# Designing an antibody against a FeoA-like protein

The target was the ferrous iron transporter FeoA-like domain-containing protein of Kandleria vitulina. The site combined a hydrophobic patch, formed by residues near both ends of the chain, with neighboring lysines and arginines.

Target sequence: MNMMPINLCHENEVVTVRKIKGKDLIRNHLNELGFVEGSTVKVVSKSGNSVILQVKESRVALDATMAKRVLV

Starting antibody Fv: VH: QVQLQESGPGLVKPSETLSLTCTVSGGSILSRSSALGWIRQPPGKGLEWIGSIYATGIKSYNPSLKSRVTISVDTSKNQFSLKMNSMTAADTAVYYCARLEYIVSDDDDSDNGYAIEYWGQGTLVTVSS VL: QSALTQPPSVSGAPGQRVAISCTGSSADTEFLDDIHWYQQLPRTAPKLLIYGGNKRASGVPDRFSGSQSGTSASLVITGLQPEDEADYFCQSYDSNNFILVFGTGTKVTVL

The predicted pose of the binder on its target:
């Protein structure tokens, strides 16, 4: 299955989470923010090395080090 | 299976614009996990990445070249291109087109990243009056 | 700088072991950059040799191996053959800025 990191998506794209890369703590943190396999996420905006994502009704800012772990 | 072939002029005059095209055969030009890139190698020297374009349309360029480089894709022709303005003798090199693939590491302690899975044959571009 | 440092040349007799270092790239504090390696035979385009730090590309003999730790990676050739005489480049990817970085290159000479 061909995947890419969410921080390579363009602004206003709507994507589906396919995999979360990382060990228990990082994975659990991203899961708690709403990033689980099958979740729909919108790329709202990008600023410097950060991306603002819409997950359900919440907006979440991830820096590149976290965003690259969300594979879509 | 996938093959890449560069085409364009072998000789460019100083201050003019280089224009190269890469034709992709044996498969689709892009998939979701792939990217298209240009790399150059001055004679007897190392490899220098010029820039890439991703399946999503995002472009990234070598910061030292960014002001004079444009990469574009023509999916209807299965081609992508490089334009580089203001050529000088220092730009004389073999130019390679490339198809990159995103490598998802099995090791959770290692970053994922792009590697170059397919290289074109290369085309020598000489900048001379 | 963005370049990865490699020794300019290494040499060995047939059957010997040579190692090529690749130094200078840093990952973020939690992860190492995966290093990929390319072999460039004389007058040819480079080809992928090792990816993901230690995985051999299709058709690459098992005498080629890669490893990485900290800010360093290594390509090892055991049982050196005359056809291994080539230039070798390491490569990393800055996934934060989408920048592809090559090593300075190493010429392997078979004596």
């Amino acid at each position: 299955m061909n995947m890419m990191p969410i921080n390579l998506c363009h602004e206003n794209e709507v994507v589906t989470v396919r995999k979360i890369k990382g060990k228990d703590l990082i994975r659990n943190h991203l899961n708690e923010l709403g990033f689980v396999e099958g979740s729909t996420v919108k790329v709202v905006s990008k600023s410097g090395n950060s991306v603002i994502l819409q997950v359900k009704e919440s907006r979440v800012a991830l820096d590149a080090t976290m965003a690259k772990r969300v594979l879509v | 299976q996938v093959q890449l072939q560069e085409s364009g002029p072998g000789l460019v005059k100083p201050s003019e614009t280089l224009s190269l095209t890469c034709t992709v055969s044996g498969g689709s030009i892009l998939s979701r996990s792939s990217a298209l890139g240009w790399i150059r190698q001055p004679p007897g020297k190392g490899l220098e990445w010029i820039g890439s374009i991703y399946a999503t349309g995002i472009k990234s360029y070598n910061p030292s070249l960014k002001s004079r480089v444009t990469i574009s894709v023509d999916t209807s022709k299965n081609q992508f291109s490089l334009k580089m303005n203001s050529m000088t003798a220092a730009d004389t090199a073999v130019y390679y087109c490339a198809r990159l693939e995103y490598i998802v590491s099995d090791d959770d302690d290692s970053d994922n990243g792009y590697a170059i899975e397919y290289w074109g044959q290369g085309t020598l571009v000489t900048v001379s009056s | 700088q963005s370049a990865l440092t490699q020794p300019p040349s290494v040499s060995g007799a047939p059957g010997q072991r040579v190692a090529i270092s690749c130094t200078g790239s840093s990952a973020d504090t939690e992860f190492l950059d995966d290093i990929h390696w390319y072999q460039q035979l004389p007058r040819t385009a480079p080809k992928l040799l090792i990816y993901g730090g230690n995985k051999r590309a299709s058709g690459v003999p098992d005498r080629f191996s890669g490893s990485q730790s900290g800010t360093s990676a290594s390509l090892v050739i055991t049982g050196l053959q005359p056809e291994d005489e080539a230039d070798y480049f390491c490569q990393s990817y800055d996934s934060n800025n989408f920048i592809l970085v090559f090593g300075t290159g190493t010429k392997v000479t078979v004596l």

Antibody residues are prefixed H: (heavy chain) or L: (light chain), and target residues have no prefix. Numbering runs sequentially along each chain. All structures and outcomes here were computed, so experiments might show something different. Each mutant was built on and compared with the best design so far, called the parent sequence.

Mutant 1 put arginine in place of H:Tyr102, phenylalanine in place of H:Tyr114 and tyrosine in place of L:Phe31. H:Tyr102 had touched Met4 and Pro5, H:Tyr114 Leu8, and L:Phe31 Arg69. With this trio, predicted binding suffered badly. No reliable binding arrangement emerged, so contacts could not explain the loss.

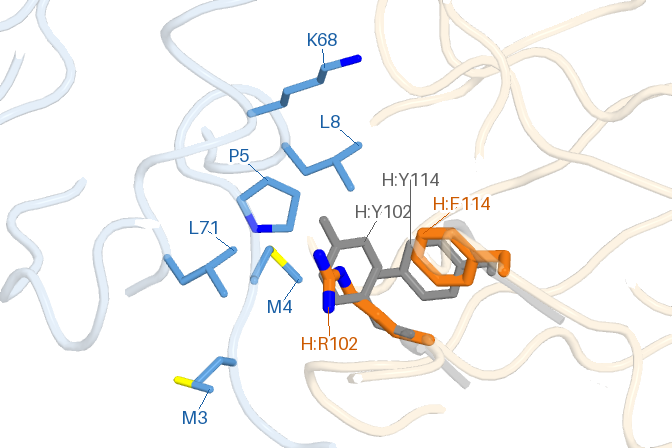
Arginine in place of H:Tyr102 and phenylalanine in place of H:Tyr114, with old side chains gray, new ones orange, and target residues including Met4, Pro5 and Leu8 blue. Only one of the repeated predictions is pictured each time, with dashes for its possible hydrogen bonds; some don't hold up in repeat predictions, and the text doesn't count them.

Mutant 2 had threonine in place of H:Ser31, arginine in place of L:Asn96 and leucine in place of L:Phe98. H:Ser31 had grazed Asn2, L:Asn96 had touched Ala64, and L:Phe98 had covered Asn7 and Leu8. Once mutated, the antibody was predicted to bind about as before, and the parent sequence stayed. The arginine added Asn49 and the leucine kept only Leu8, apparently minor changes.

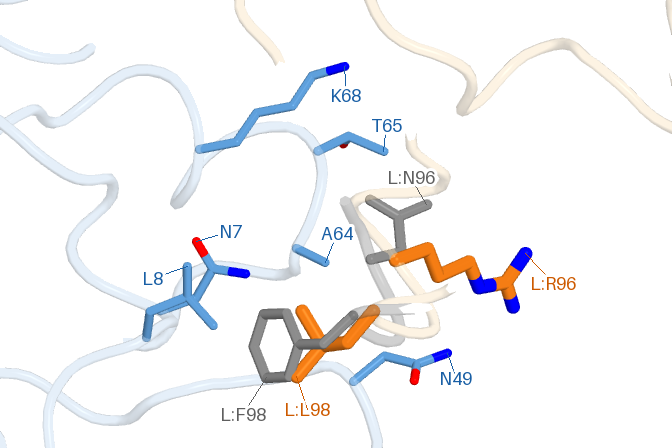
Arginine in place of L:Asn96 and leucine in place of L:Phe98, with Asn7, Leu8, Asn49 and Ala64.

Mutant 3 carried phenylalanine in place of H:Ser31, which had just brushed Asn2. In a word, the prediction was worse. The ring found no lasting partner, and neighboring H:Arg32 gained a salt bridge to Glu13 but stopped resting against Val72, suggesting that the bulk disturbed the loop.

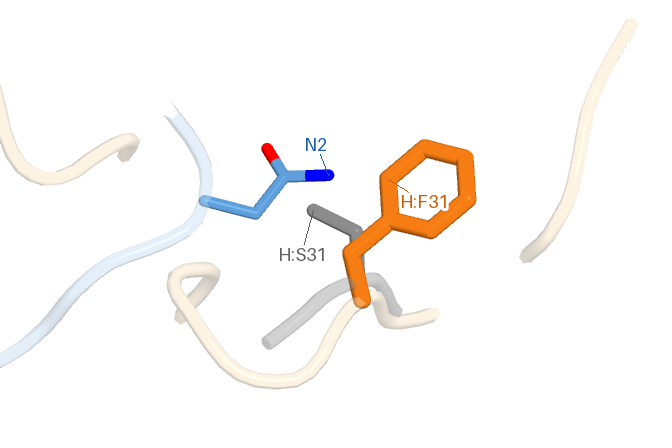
Phenylalanine in place of H:Ser31, with Asn2.

Mutant 4 put proline in place of H:Asn112, alanine in place of L:Ser95 and leucine in place of L:Phe98. The asparagine had hydrogen-bonded to Lys21, the serine to Lys68 and, through its backbone, Asn7, and the phenylalanine had touched Asn7 and Leu8. As modeled, the combination appeared to enhance binding, and it became the parent sequence. The alanine kept the backbone bond and lay against Lys68, while the leucine held Leu8. The proline made no stable contact, but H:Val104 and H:Ser105 now reached Lys19, so it may have reshaped their loop, CDR-H3. No single mutation could be credited.

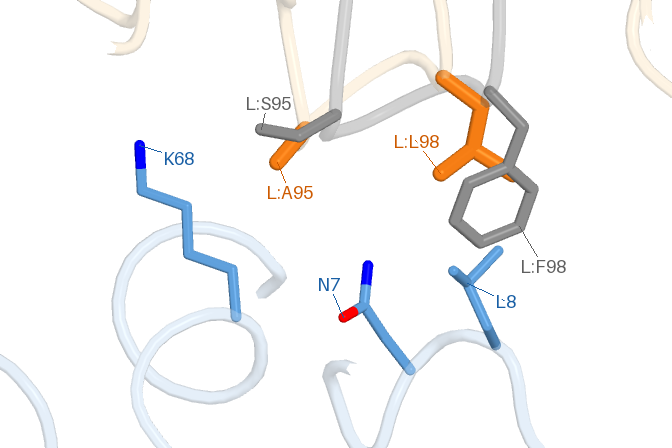
Alanine in place of L:Ser95 and leucine in place of L:Phe98, with Asn7, Leu8 and Lys68.

Mutant 5 had glutamine in place of H:Thr56, a CDR-H2 residue that touched Met4 and hydrogen-bonded to Leu8's backbone and, through its own backbone, to His10. This variant was predicted to bind less strongly than the parent sequence. Only the bond to Leu8 disappeared, probably because a long amide could not sit where the short hydroxyl had.

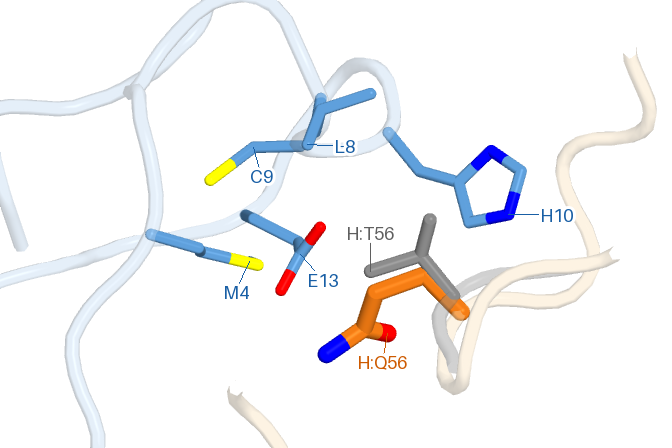
Glutamine in place of H:Thr56, with Met4, Leu8 and His10.

Mutant 6 combined arginine in place of H:Ile58, aspartate in place of H:Pro112 and isoleucine in place of H:Tyr114. H:Ile58 and H:Tyr114 had both touched Leu8, while the proline had no regular partner. As for binding, the prediction was that it suffered. The aspartate formed a salt bridge with Lys21 and the arginine bonded to Asn7's backbone. However, the arginine also approached positively charged Lys46, and H:Ile114 lost Leu8, costs that may have outweighed those gains.

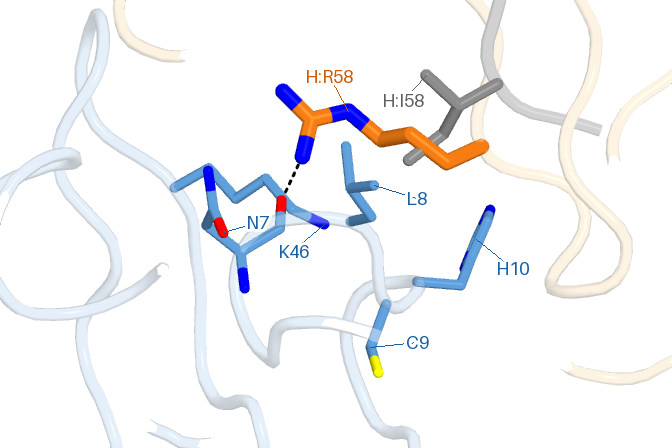
Arginine in place of H:Ile58, with Asn7, Leu8 and Lys46.

Mutant 7 put glutamine in place of L:Asp33, which in the parent sequence formed a salt bridge with Lys68. With that change made, the antibody was expected to bind more loosely. The neutral glutamine made no lasting contact, and CDR-H3 contacts shifted too. Losing the charge pair was the likeliest cause.

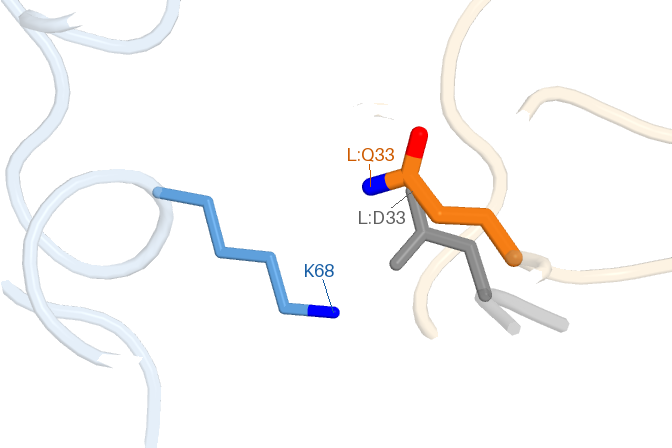
Glutamine in place of L:Asp33, with Lys68.

Mutant 8 carried glutamate in place of H:Val104, which nestled among Met3, Lys19 and Leu71. The predicted result, in short, was far worse. The glutamate left those partners and touched only Met1. A carboxylate is costly to strip of water, which probably made it a poor fit for this largely nonpolar spot.

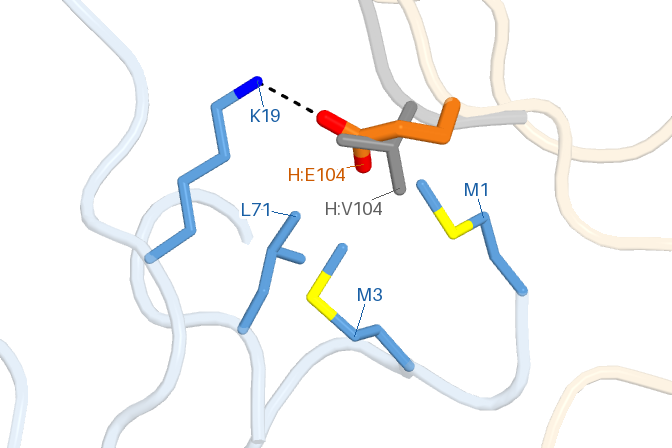
Glutamate in place of H:Val104, with Met1, Met3, Lys19 and Leu71.

Mutant 9 had leucine in place of H:Tyr102, which touched Pro5 and Leu71 and hydrogen-bonded to Lys21. In the model this appeared to strengthen binding, and the leucine was carried forward. It kept only Pro5, but H:Val104 and the H:Ser105 backbone picked up Lys21, and H:Arg32 paired with Glu13. The smaller side chain may have let its neighbors settle more favorably.

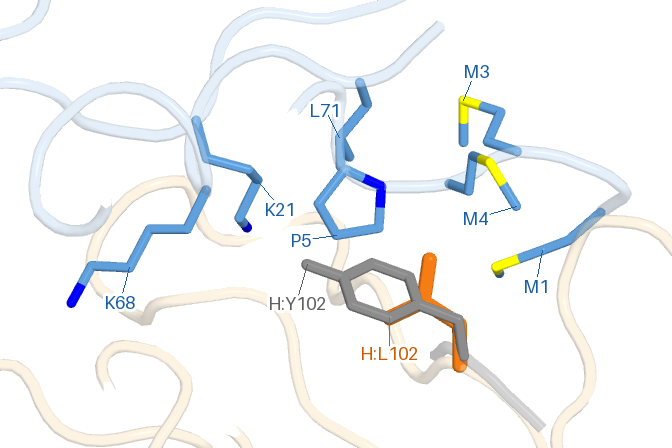
Leucine in place of H:Tyr102, with Pro5, Lys21 and Leu71.

Mutant 10 put tyrosine in place of H:Leu102, asparagine in place of H:Pro112 and tryptophan in place of H:Tyr114. H:Leu102 had touched Pro5 and H:Tyr114 Leu8, while the proline by now lay against Lys21 and Leu71. The variant was computed to bind far less strongly than the parent sequence. The tryptophan kept Leu8, but the asparagine missed Leu71, and H:Val104 lost Lys19 and Lys21. Undoing two earlier mutations plausibly unseated the loop, though the larger ring may have contributed.

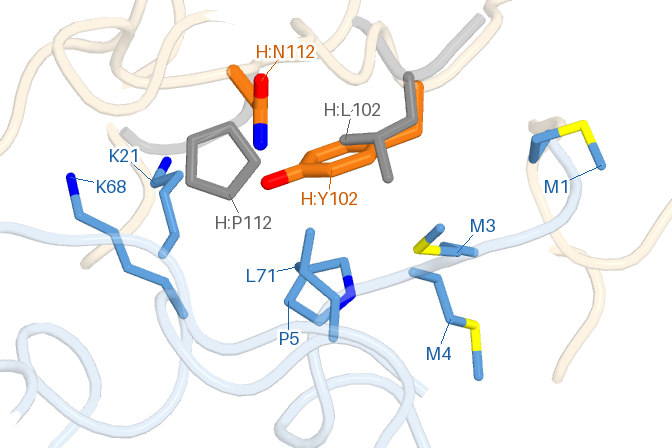
Tyrosine in place of H:Leu102 and asparagine in place of H:Pro112, with Pro5, Lys21 and Leu71.

Mutant 11 combined leucine in place of H:Arg32, glutamine in place of H:Asp108 and serine in place of H:Asp109. The arginine's partners had included Glu13 and Val72's backbone, H:Asp108 had paired with Arg27, and H:Asp109 had touched Lys23. For this set, predicted binding declined. The leucine lay along Asn2, Met3 and Met4, the glutamine hydrogen-bonded to Arg27, and the serine kept Lys23. These contacts apparently did not repay the lost salt bridges and Val72 bond.

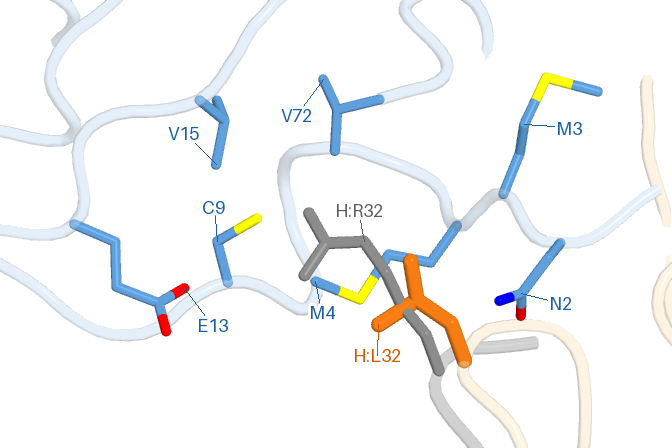
Leucine in place of H:Arg32, with Asn2, Met4, Glu13 and Val72.

Mutant 12 had only arginine in place of L:Asn96, which now touched Thr65 and hydrogen-bonded to Lys68. With the arginine installed, the antibody was predicted to bind much as before, and the parent sequence stayed. The side chain moved to Asn49 and Ala64, as in mutant 2, seemingly an even trade.

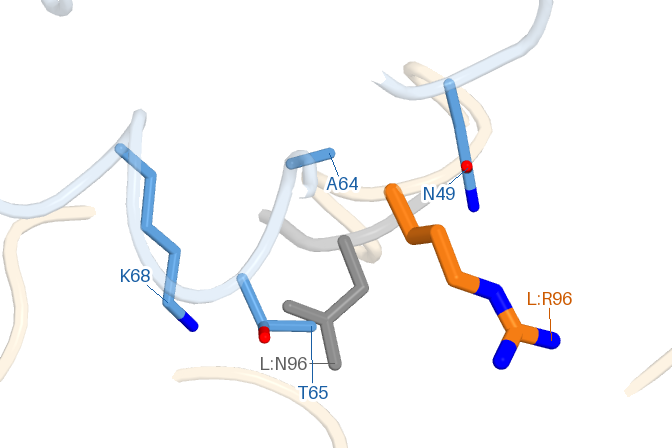
Arginine in place of L:Asn96, with Asn49, Ala64, Thr65 and Lys68.

Mutant 13 put serine in place of H:Thr56, glutamate in place of H:Ser110 and tryptophan in place of L:Tyr93. The threonine had contacted Met4, His10 and Leu8's backbone, H:Ser110 had grazed Lys21, and the tyrosine had no consistent partner. Summed up in a word, the prediction was better, and this became the parent sequence. H:Ser56 preserved the Leu8 hydrogen bond, the glutamate only skimmed Lys21 and Gly22, and the tryptophan reached Leu8 and Lys68. The ring's new packing was a plausible source of the gain, though it was not tested alone.

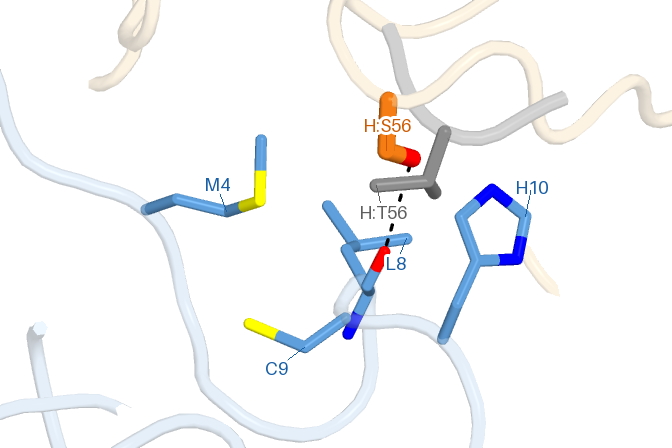
Serine in place of H:Thr56, with Met4, Leu8 and His10.

Mutant 14 carried arginine in place of H:Ser56, leucine in place of H:Val104 and histidine in place of H:Asp109. The serine had bonded to Leu8's backbone, the valine had touched Met3, Lys19, Lys21 and Leu71, and the aspartate had paired with Arg27. When modeled, these mutations appeared to impair binding. The arginine gained a Glu13 salt bridge but lost the Leu8 bond, the leucine traded Met3 and Lys19 for Met1, and the histidine gave up Arg27 and hydrogen-bonded to Asp24. Any of these losses could have been responsible.

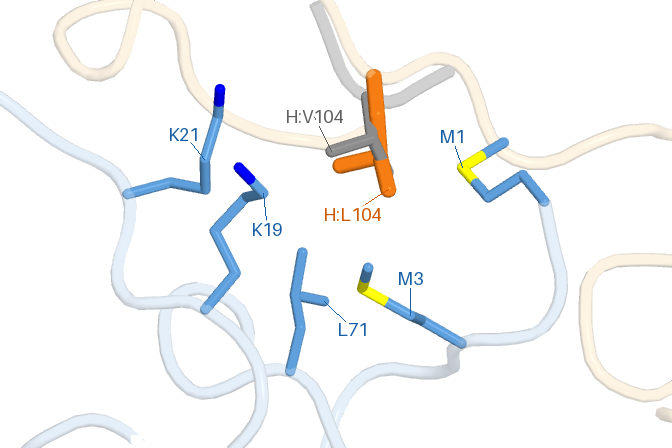
Leucine in place of H:Val104, with Met1, Met3, Lys19, Lys21 and Leu71.

Mutant 15 had threonine in place of H:Pro112, which rested against Lys21 and Leu71. Its predicted binding was weaker than that of the parent sequence. The threonine scarcely reached Lys68 and Leu71, and other CDR-H3 contacts shifted, suggesting that proline supplied both packing and a useful loop shape.

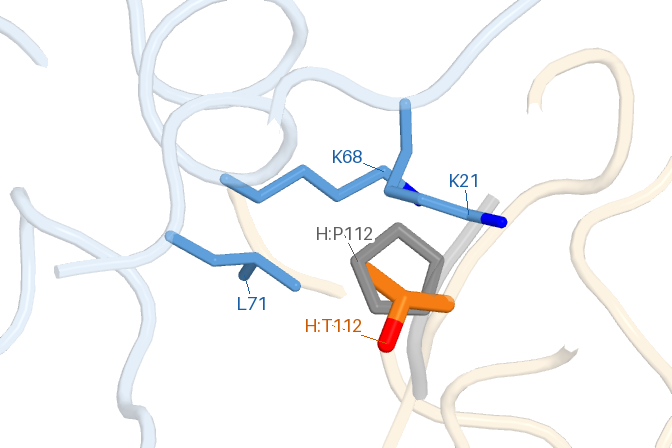
Threonine in place of H:Pro112, with Lys21, Lys68 and Leu71.

The best design was mutant 13, predicted to bind far better than the starting antibody, with a confidently modeled interface. Its accumulated mutations were H:Ser56, H:Leu102, H:Glu110, H:Pro112, L:Trp93, L:Ala95 and L:Leu98.

Final sequence: VH: QVQLQESGPGLVKPSETLSLTCTVSGGSILSRSSALGWIRQPPGKGLEWIGSIYASGIKSYNPSLKSRVTISVDTSKNQFSLKMNSMTAADTAVYYCARLELIVSDDDDEDPGYAIEYWGQGTLVTVSS VL: QSALTQPPSVSGAPGQRVAISCTGSSADTEFLDDIHWYQQLPRTAPKLLIYGGNKRASGVPDRFSGSQSGTSASLVITGLQPEDEADYFCQSWDANNLILVFGTGTKVTVL

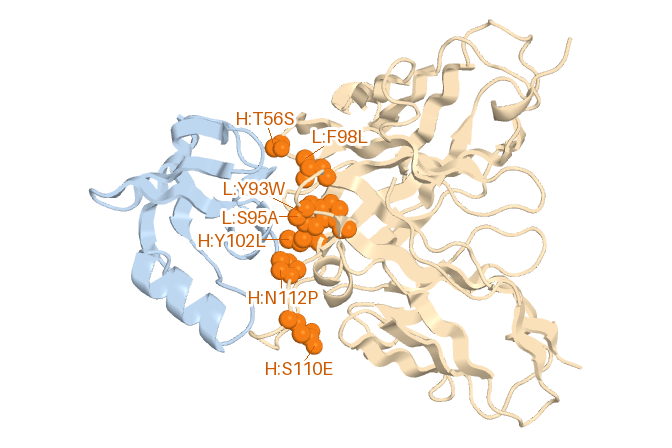
The final complex, with the target pale blue, the antibody pale orange and side chains that differ from the start as orange spheres.

Overall, the predictions favored compact nonpolar side chains in CDR-H3: H:Leu102 on Pro5, H:Val104 among Met3, Lys19, Lys21 and Leu71, and H:Pro112 against Lys21 and Leu71. Leu8 was surrounded by the aromatic and aliphatic H:Tyr54, H:Ile58, H:Tyr114, L:Trp93 and L:Leu98, and its backbone suited a short hydroxyl residue, H:Ser56 or H:Thr56. The basic residues appeared to favor acidic partners, with H:Asp108, H:Asp109 and H:Asp111 meeting Lys19, Arg27, Lys68 and Arg69. L:Asp33 also seemed worth keeping, although its salt bridge came and went.

The predictions argued against glutamate in place of H:Val104, a bulky ring in place of H:Ser31, long side chains in place of H:Ser56, and loss of H:Pro112. Replacing H:Arg32, H:Ile58 or H:Tyr114 also accompanied weaker predicted binding, but those positions were tested only alongside other mutations.